Variants of an antibody Fv against a gammaproteobacterial GTP-binding protein

The binder covered a mostly helical surface of a GTP-binding protein from Gammaproteobacteria, where charged side chains surrounded a few hydrophobic ones next to a short loop. Every structure and binding outcome described here came from computational prediction, and none was measured.

Target sequence: MSISDHALKNDFPEFAANILELRKSDDDFRKLSDDYDSLDKKIRGLEVRDVPTDDQHFNEMKLERARLKDTLYKRLTRY

Starting design: VH: QVQLVQSGAEVKKPGASVKVSCKAFGYTFTKHMIHWVRQAPGQGLEWVGWINLKSGKTNYAQKFQGRVTMTRDTSISTAYMELSRLRSDDTAVYYCARATQSGLSLDIWGQGTMVTVSS VL: DIQMTQSPSSVSASVGDRVTIACRASESLFKFLNWYQQRPGKAPQLLIYAATKLESGVPSRFSGSGSGTDFTLTINSLQPEDFATYYCQQNLDDPDTFGGGTKLEIK

Computed backbone of the complex, before any changes:
């Protein structure tokens, strides 16, 4: 089963060009973007594997994904 | 006491099949996935695949596709791995390992089953 | 498939020493990296999960660090029972590939 590797681009298609440029020019943005994409890939993989929705670690991962998303959005809107 | 107990050592000829069992104790069997990992003598660990014990869904490493089948019997809390068309390079210790409910790690391992394939 | 490169392949050390073991991934794992210990003739045992989190019952002399592609296992003040082989494992994506192992031997 295929899991998308491009979560940030898919979430913010209106910023697709800015994402590409910031990943090239800003090492901190690149790291945060990679972290977000990897975390999203893991969460979606666990959903495919039927991890229980009330699992503490699973819910902590979802909260972390939301925080990364918010951070990346702020960077994209300020660019 | 949470544990996984595997079936005993097997000696097989090339071309045969082997079926290894893995019985779970001390936890709710279907709340955790089982992974299978093998280790050839003097070598590192090699992932074979996983099984979701509730649904029966599986995923196998590509090199084992078509030769491995993972199953379970939830009534006796037992997972199985069957490997067919054995070759000498399938000689290894085969481990079953429980994934945590979150899927973050393999927290409980069986004792291993030695499978020897010799002509 | 994600390749895991583990170094060194072996280390000689004495009881009381501090040892570090490195693991590098071919792509970012974020923190989805585990460490296992395997004593001779025994099954692997989980030490560290999510790069830095100590499994219950594991002595505090073990610690993990790193994120992304570069990870380290550190053992402070080696004990006789720590002479074993150590494996990293990525579990971001199937197949859950392992590093080649680091054998820790008594000097």
């Amino acid at each position: 089963m295929s899991i998308s590797d491009h979560a940030l681009k898919n979430d913010f298609p209106e910023f697709a060009a800015n994402i590409l440029e910031l990943r090239k020019s800003d090492d901190d943005f690149r790291k945060l973007s990679d972290d977000y994409d990897s975390l999203d890939k893991k969460i979606r993989g666990l959903e495919v594997r039927d991890v229980p929705t009330d699992d503490q670690h699973f819910n902590e991962m979802k909260l972390e994904r939301a925080r990364l998303k918010d951070t990346l959005y702020k960077r994209l809107t300020r660019y | 006491q949470v544990q996984l107990v595997q079936s005993g050592a097997e000696v097989k000829k090339p071309g045969a099949s082997v079926k290894v069992s893995c019985k779970a104790f001390g936890y709710t069997f279907t709340k955790h996935m089982i992974h299978w990992v093998r280790q050839a003598p003097g070598q590192g660990l090699e992932w074979v695949g996983w099984i979701n014990l509730k649904s029966g869904k599986t995923n196998y490493a590509q090199k084992f596709q078509g030769r491995v089948t993972m199953t379970r019997d939830t009534s006796i809390s037992t997972a199985y791995m069957e490997l067919s068309r054995l070759r000498s390079d399938d000689t290894a210790v085969y481990y079953c390992a429980r994934a945590t409910q979150s899927g973050l790690s393999l927290d409980i391992w069986g004792q291993g089953t030695m499978v020897t394939v010799s002509s | 498939d994600i390749q895991m490169t583990q170094s060194p392949s072996s280390v000689s050390a004495s009881v009381g020493d501090r040892v570090t073991i490195a693991c590098r991934a071919s792509e970012s794992l974020f923190k989805f990296l585990n460490w296992y210990q395997q004593r001779p003739g025994k099954a692997p045992q989980l030490l560290i999960y999510a790069a830095t989190k100590l499994e219950s019952g594991v002595p505090s002399r073990f610690s993990g660090s790193g994120s992304g592609t570069d990870f380290t296992l550190t053992i402070n003040s080696l004990q006789p029972e720590d002479f074993a082989t150590y494996y990293c494992q990525q579990n971001l994506d199937d197949p859950d590939t392992f590093g080649g192992g680091t054998k820790l031997e008594i000097k």

Residues are numbered sequentially along each chain, without an antibody scheme, and binder residues are marked VH or VL. At the start, the VL loops lay across the helices around target L39, K41, K42 and E64. VH M33, VH W50 and VL D94 converged on target R49, while CDR-H3 reached target H57 and M61. Each trial was built on the baseline, the best design up to that point.

Trial 1. VL N91→D replaced a CDR-L3 asparagine whose backbone hydrogen-bonded to target K42. Placed in the baseline, it left predicted binding about where it was, and it was not kept. The aspartate retained the backbone bond and added a salt bridge to the same lysine. The cost of desolvating both charges may have offset their attraction.

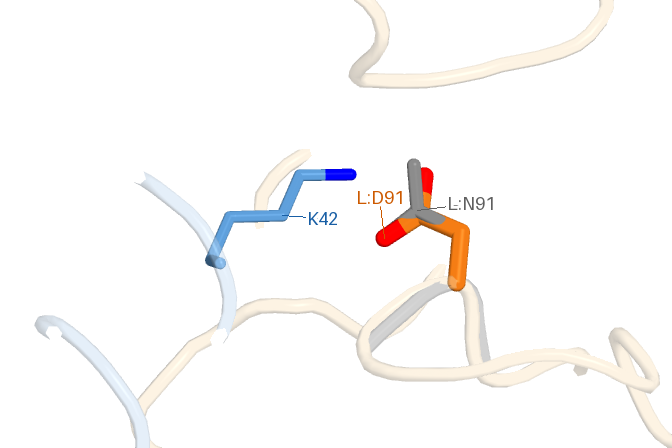
VL N91→D beside target K42, with the old side chain gray, the new one orange and the target residue blue. In every panel, a dashed line is a polar contact in that particular model; the description keeps to bonds found in a majority of the models.

Trial 2. VL S28→N changed a CDR-L1 serine that hydrogen-bonded to target S38 through its backbone. The computed strength of binding grew, and this variant became the baseline. Asparagine kept that bond, rested against target D34 and added hydrogen bonds to target D35 and S38. Its longer amide side chain probably reached partners that serine could not.

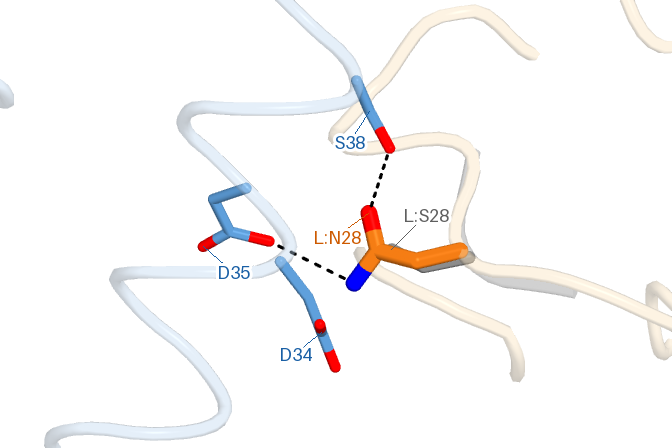
VL S28→N with target D34, D35 and S38.

Trial 3. VL K31→N replaced the CDR-L1 lysine that formed a salt bridge with target E64. Grafting it onto the baseline left the modelled grip essentially unchanged, so the lysine stayed. Asparagine found no lasting partner on the target, which suggested that this salt bridge contributed little net binding.

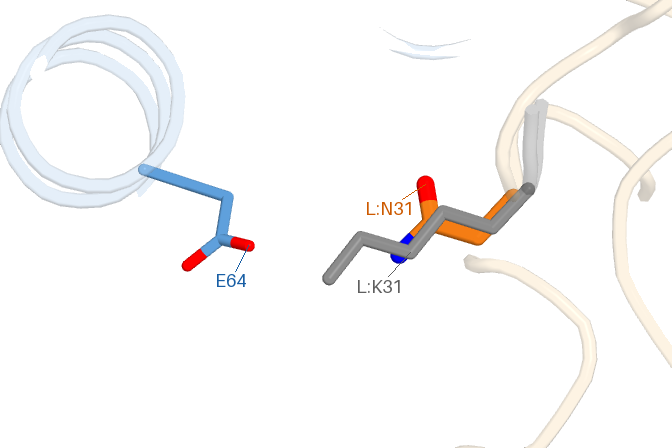
VL K31→N with target E64.

Trial 4. VL F30→S/L92→I altered two hydrophobic residues. The CDR-L1 phenylalanine had lain against target D35, L39 and E64, and the CDR-L3 leucine against target S38, K41 and K42. In the prediction, the pair underperformed the baseline by a wide margin and was dropped. The variant could not be placed reliably on the target, so its contacts were unknown. Losing the ring, branching the other side chain closer to its backbone, or both could have spoiled the fit.

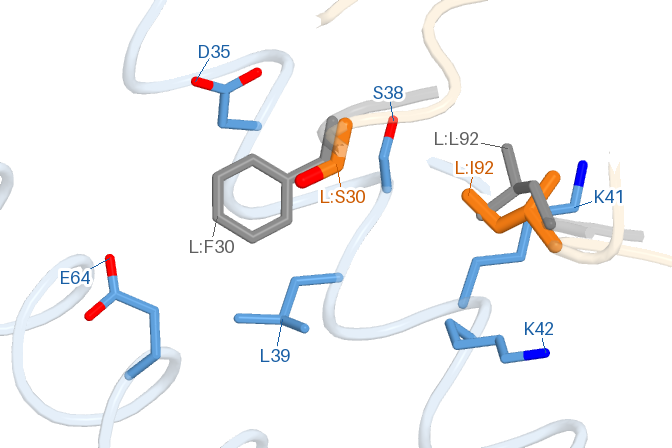
VL F30→S/L92→I with target D35, S38, L39, K41, K42 and E64.

Trial 5. VL K53→R exchanged a CDR-L2 lysine that only grazed target E60. Predicted recognition of the target was about equal to that of the baseline, which was retained. Arginine formed a salt bridge with that glutamate, but an ion pair at the rim of the site probably gained little in competition with water.

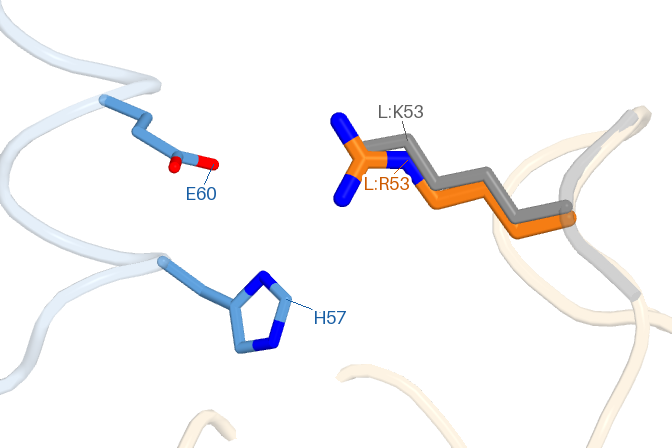
VL K53→R with target H57 and E60.

Trial 6. The binder was changed in CDR-L3 by VL N91→D/D96→W. The asparagine had made backbone and side-chain hydrogen bonds to target K42, and the aspartate had scarcely reached target R49. A predicted enhancement of binding followed, and both replacements were carried forward. VL D91 kept the backbone bond and formed a salt bridge with target K42, VL W96 brushed target K42 and R49, and VH L104 lost contact with target H57. Since VL N91→D alone had been neutral in trial 1, the tryptophan or the combination was the likely cause, although the contacts did not explain the gain.

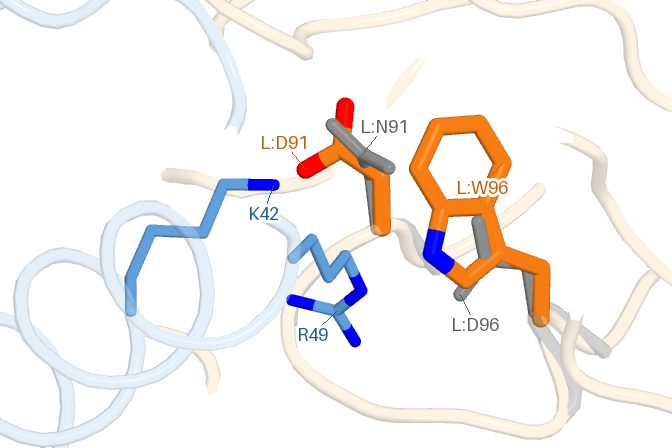
VL N91→D/D96→W with target K42 and R49.

Trial 7. VH S102→P replaced a CDR-H3 serine that touched target H57 and hydrogen-bonded through its backbone to target D55. In the baseline, it shifted predicted binding favorably and was adopted. Proline gave up the hydrogen bond but nestled against target L46, V51 and H57. Its compact nonpolar ring probably suited this patch and may also have stiffened the loop.

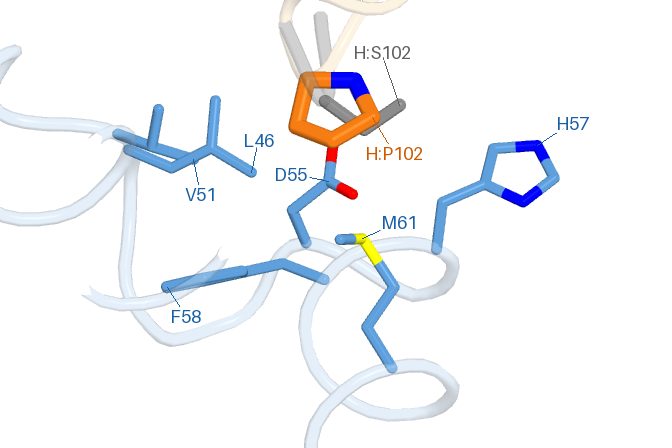
VH S102→P with target L46, V51, D55 and H57.

Trial 8. VH M33→A/P102→S changed the CDR-H1 methionine lying against target R49 and the proline touching target L46, V51 and H57. The computed strength of binding shrank, and the baseline stood. Alanine made no stable contact. Serine hydrogen-bonded to target D55 and H57 and still leaned on the histidine, which VH L104 also touched again. The polar bonds apparently did not make up for the lost packing, though the cost could not be divided between the two replacements.

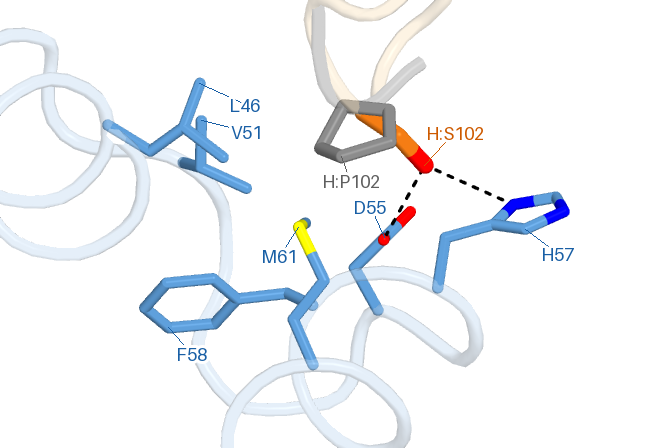
VH P102→S with target L46, V51, D55 and H57.

Trial 9. VL N28→S reverted the asparagine that touched target D34 and hydrogen-bonded to target D35 and S38. Grafted onto the baseline, it left the predicted grip much the same, and asparagine was retained. Serine kept only the backbone bond to target S38. The advantage seen in trial 2 therefore seemed to depend on context, perhaps mattering less once CDR-L3 and CDR-H3 had changed.

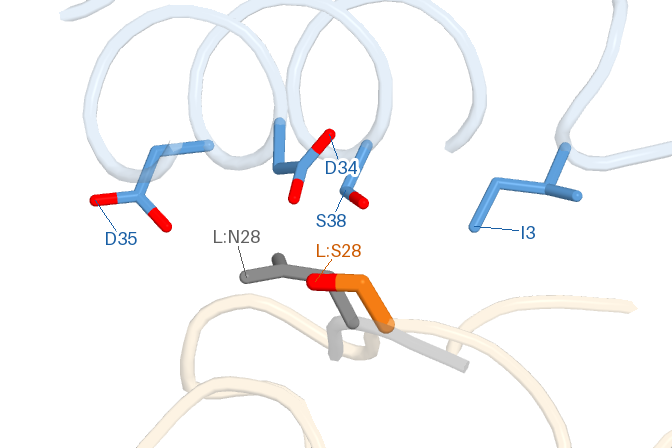
VL N28→S with target D34, D35 and S38.

Trial 10. VH P102→A/VL F30→M replaced the proline against target L46, V51 and H57 and the phenylalanine against target D35, L39 and E64. This set was predicted to underperform the baseline and was not kept. Alanine reached only target H57, and methionine only target D35 and L39. VL N28 gained a hydrogen bond to the backbone of target D34, while the framework residue VL S67 lost its bond to target K31. Reduced packing at either replaced position could have accounted for the decline.

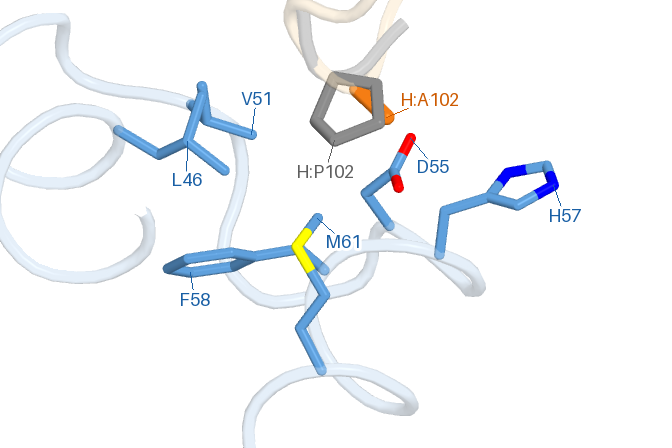
VH P102→A with target L46, V51, D55 and H57.

Trial 11. VL D91→W replaced the aspartate that held target K42 by a salt bridge and a backbone hydrogen bond. Modelled recognition was far poorer than in the baseline, so the aspartate stayed. No trustworthy binding arrangement emerged. Because uncharged asparagine had served about as well as aspartate in trial 1, the bulk of the indole was a likelier cause than the loss of charge.

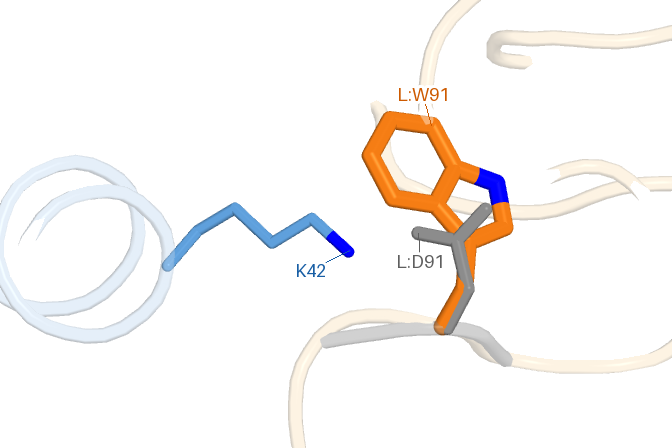
VL D91→W laid onto the earlier design's pose, beside target K42.

Trial 12. The binder was changed by VL F30→N, removing the ring that lay on target D35, L39 and E64. No net effect on computed binding followed, and the baseline was unchanged. Asparagine hydrogen-bonded to the backbone of target D35, possibly compensating for the lost packing. An aromatic ring did not appear essential here.

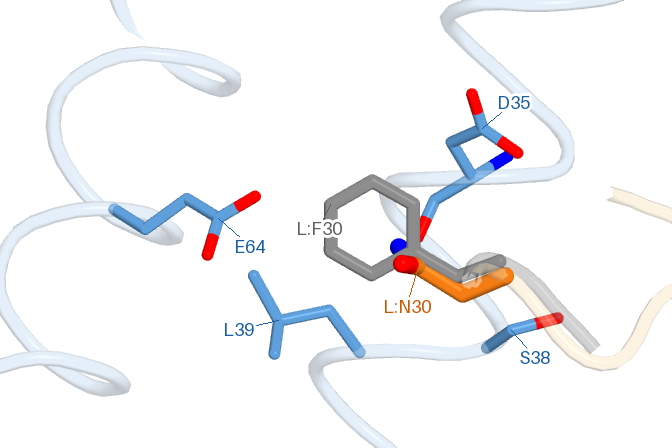
VL F30→N with target D35, S38, L39 and E64.

Trial 13. VL F30→W/D94→M enlarged the ring against target D35, L39 and E64 and replaced the CDR-L3 aspartate paired with target R49. Placed in the baseline, the two shifted predicted binding very unfavorably and were discarded. Tryptophan touched the same three residues, methionine lay against target R49 without a salt bridge, and VL K31 lost its bridge to target E64. Depriving the arginine of its countercharge was a plausible cause, but crowding by tryptophan could not be excluded.

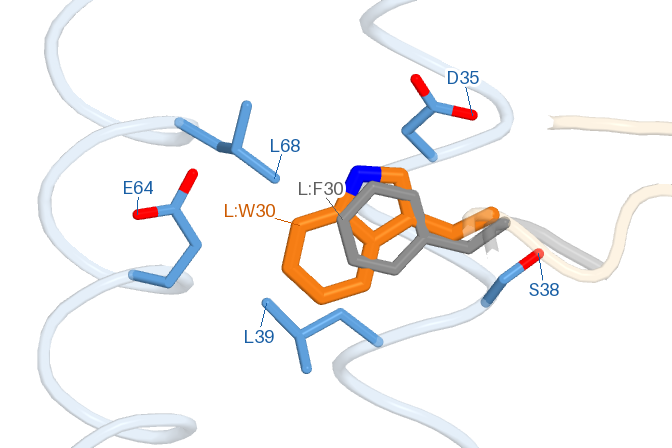
VL F30→W with target D35, S38, L39, E64 and L68.

Trial 14. VL F30→M, this time alone, replaced the phenylalanine contacting target D35, L39 and E64. The expected strength of binding persisted, and phenylalanine was kept. Methionine touched target D35 and L39, and the hydrogen bonds of VL N28 and VL S67 changed as in trial 10. The decline in that trial therefore probably came from VH P102→A, alone or in combination.

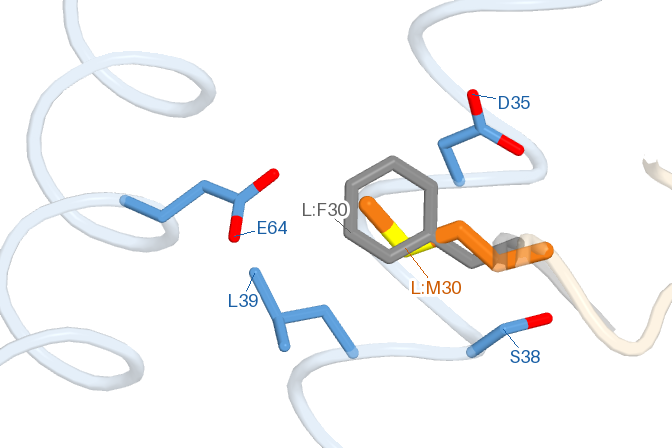
VL F30→M with target D35, S38, L39 and E64.

Trial 15. VH P102→F/VL K31→H replaced the proline on target L46, V51 and H57 and the lysine paired with target E64. Grafting both onto the baseline greatly loosened its predicted grip, and neither was kept. Phenylalanine contacted only target H57, and the new histidine hardly reached target E64. As that salt bridge had been dispensable in trial 3, suspicion fell mainly on exchanging proline for a bulky ring, although neither replacement was tested alone.

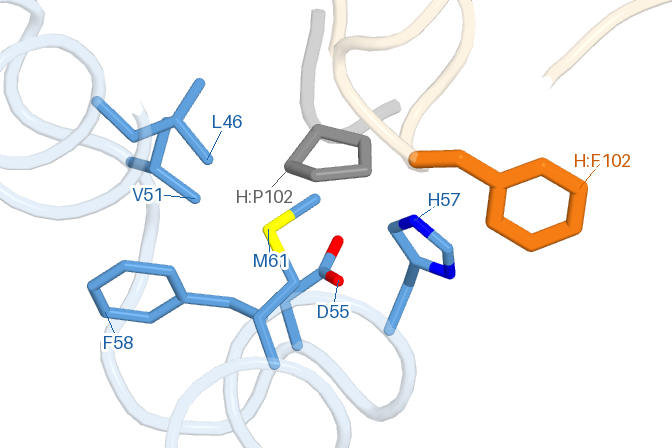
VH P102→F with target L46, V51, D55 and H57.

The best design overall was the baseline set in trial 7, carrying VH S102→P and VL S28→N/N91→D/D96→W. It ranked far above the start in predicted binding, and its interface was modelled with confidence.

Final design: VH: QVQLVQSGAEVKKPGASVKVSCKAFGYTFTKHMIHWVRQAPGQGLEWVGWINLKSGKTNYAQKFQGRVTMTRDTSISTAYMELSRLRSDDTAVYYCARATQPGLSLDIWGQGTMVTVSS VL: DIQMTQSPSSVSASVGDRVTIACRASENLFKFLNWYQQRPGKAPQLLIYAATKLESGVPSRFSGSGSGTDFTLTINSLQPEDFATYYCQQDLDDPWTFGGGTKLEIK

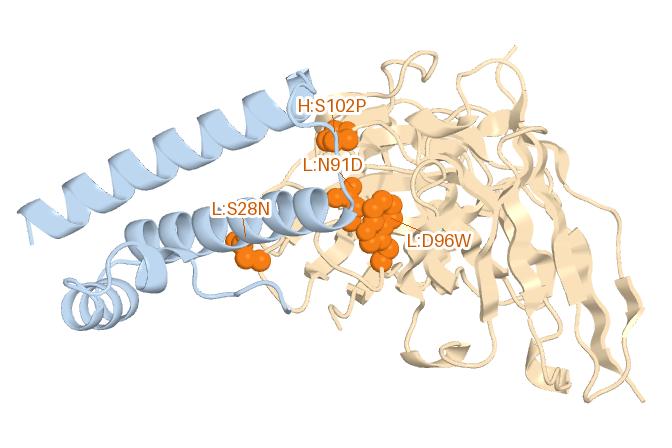
The whole final complex, with the target pale blue, the binder pale orange and the side chains that differ from the start as orange spheres.

Against this target, the predictions favored proline at VH 102, fitted against target L46, V51 and H57. Around target K42 they favored a small polar or acidic residue at VL 91, best as aspartate together with tryptophan at VL 96, with VL F32 and VL L92 supplying hydrophobic packing. The best design also kept acidic partners for target K41 (VL E27 and VL D93) and target R49 (VL D94), with VH M33 and VH W50 against the arginine, though none of these was tested singly.

CDR-L1 was more forgiving. Asparagine at VL 28 helped in one background, VL 30 accepted phenylalanine, methionine or asparagine, and salt bridges to target E60 or E64 made little predicted difference. The predictions argued against tryptophan at VL 91 and, less certainly because the replacements came in pairs, against giving up VH P102, VH M33, VL L92 or VL D94, or putting serine or tryptophan at VL 30.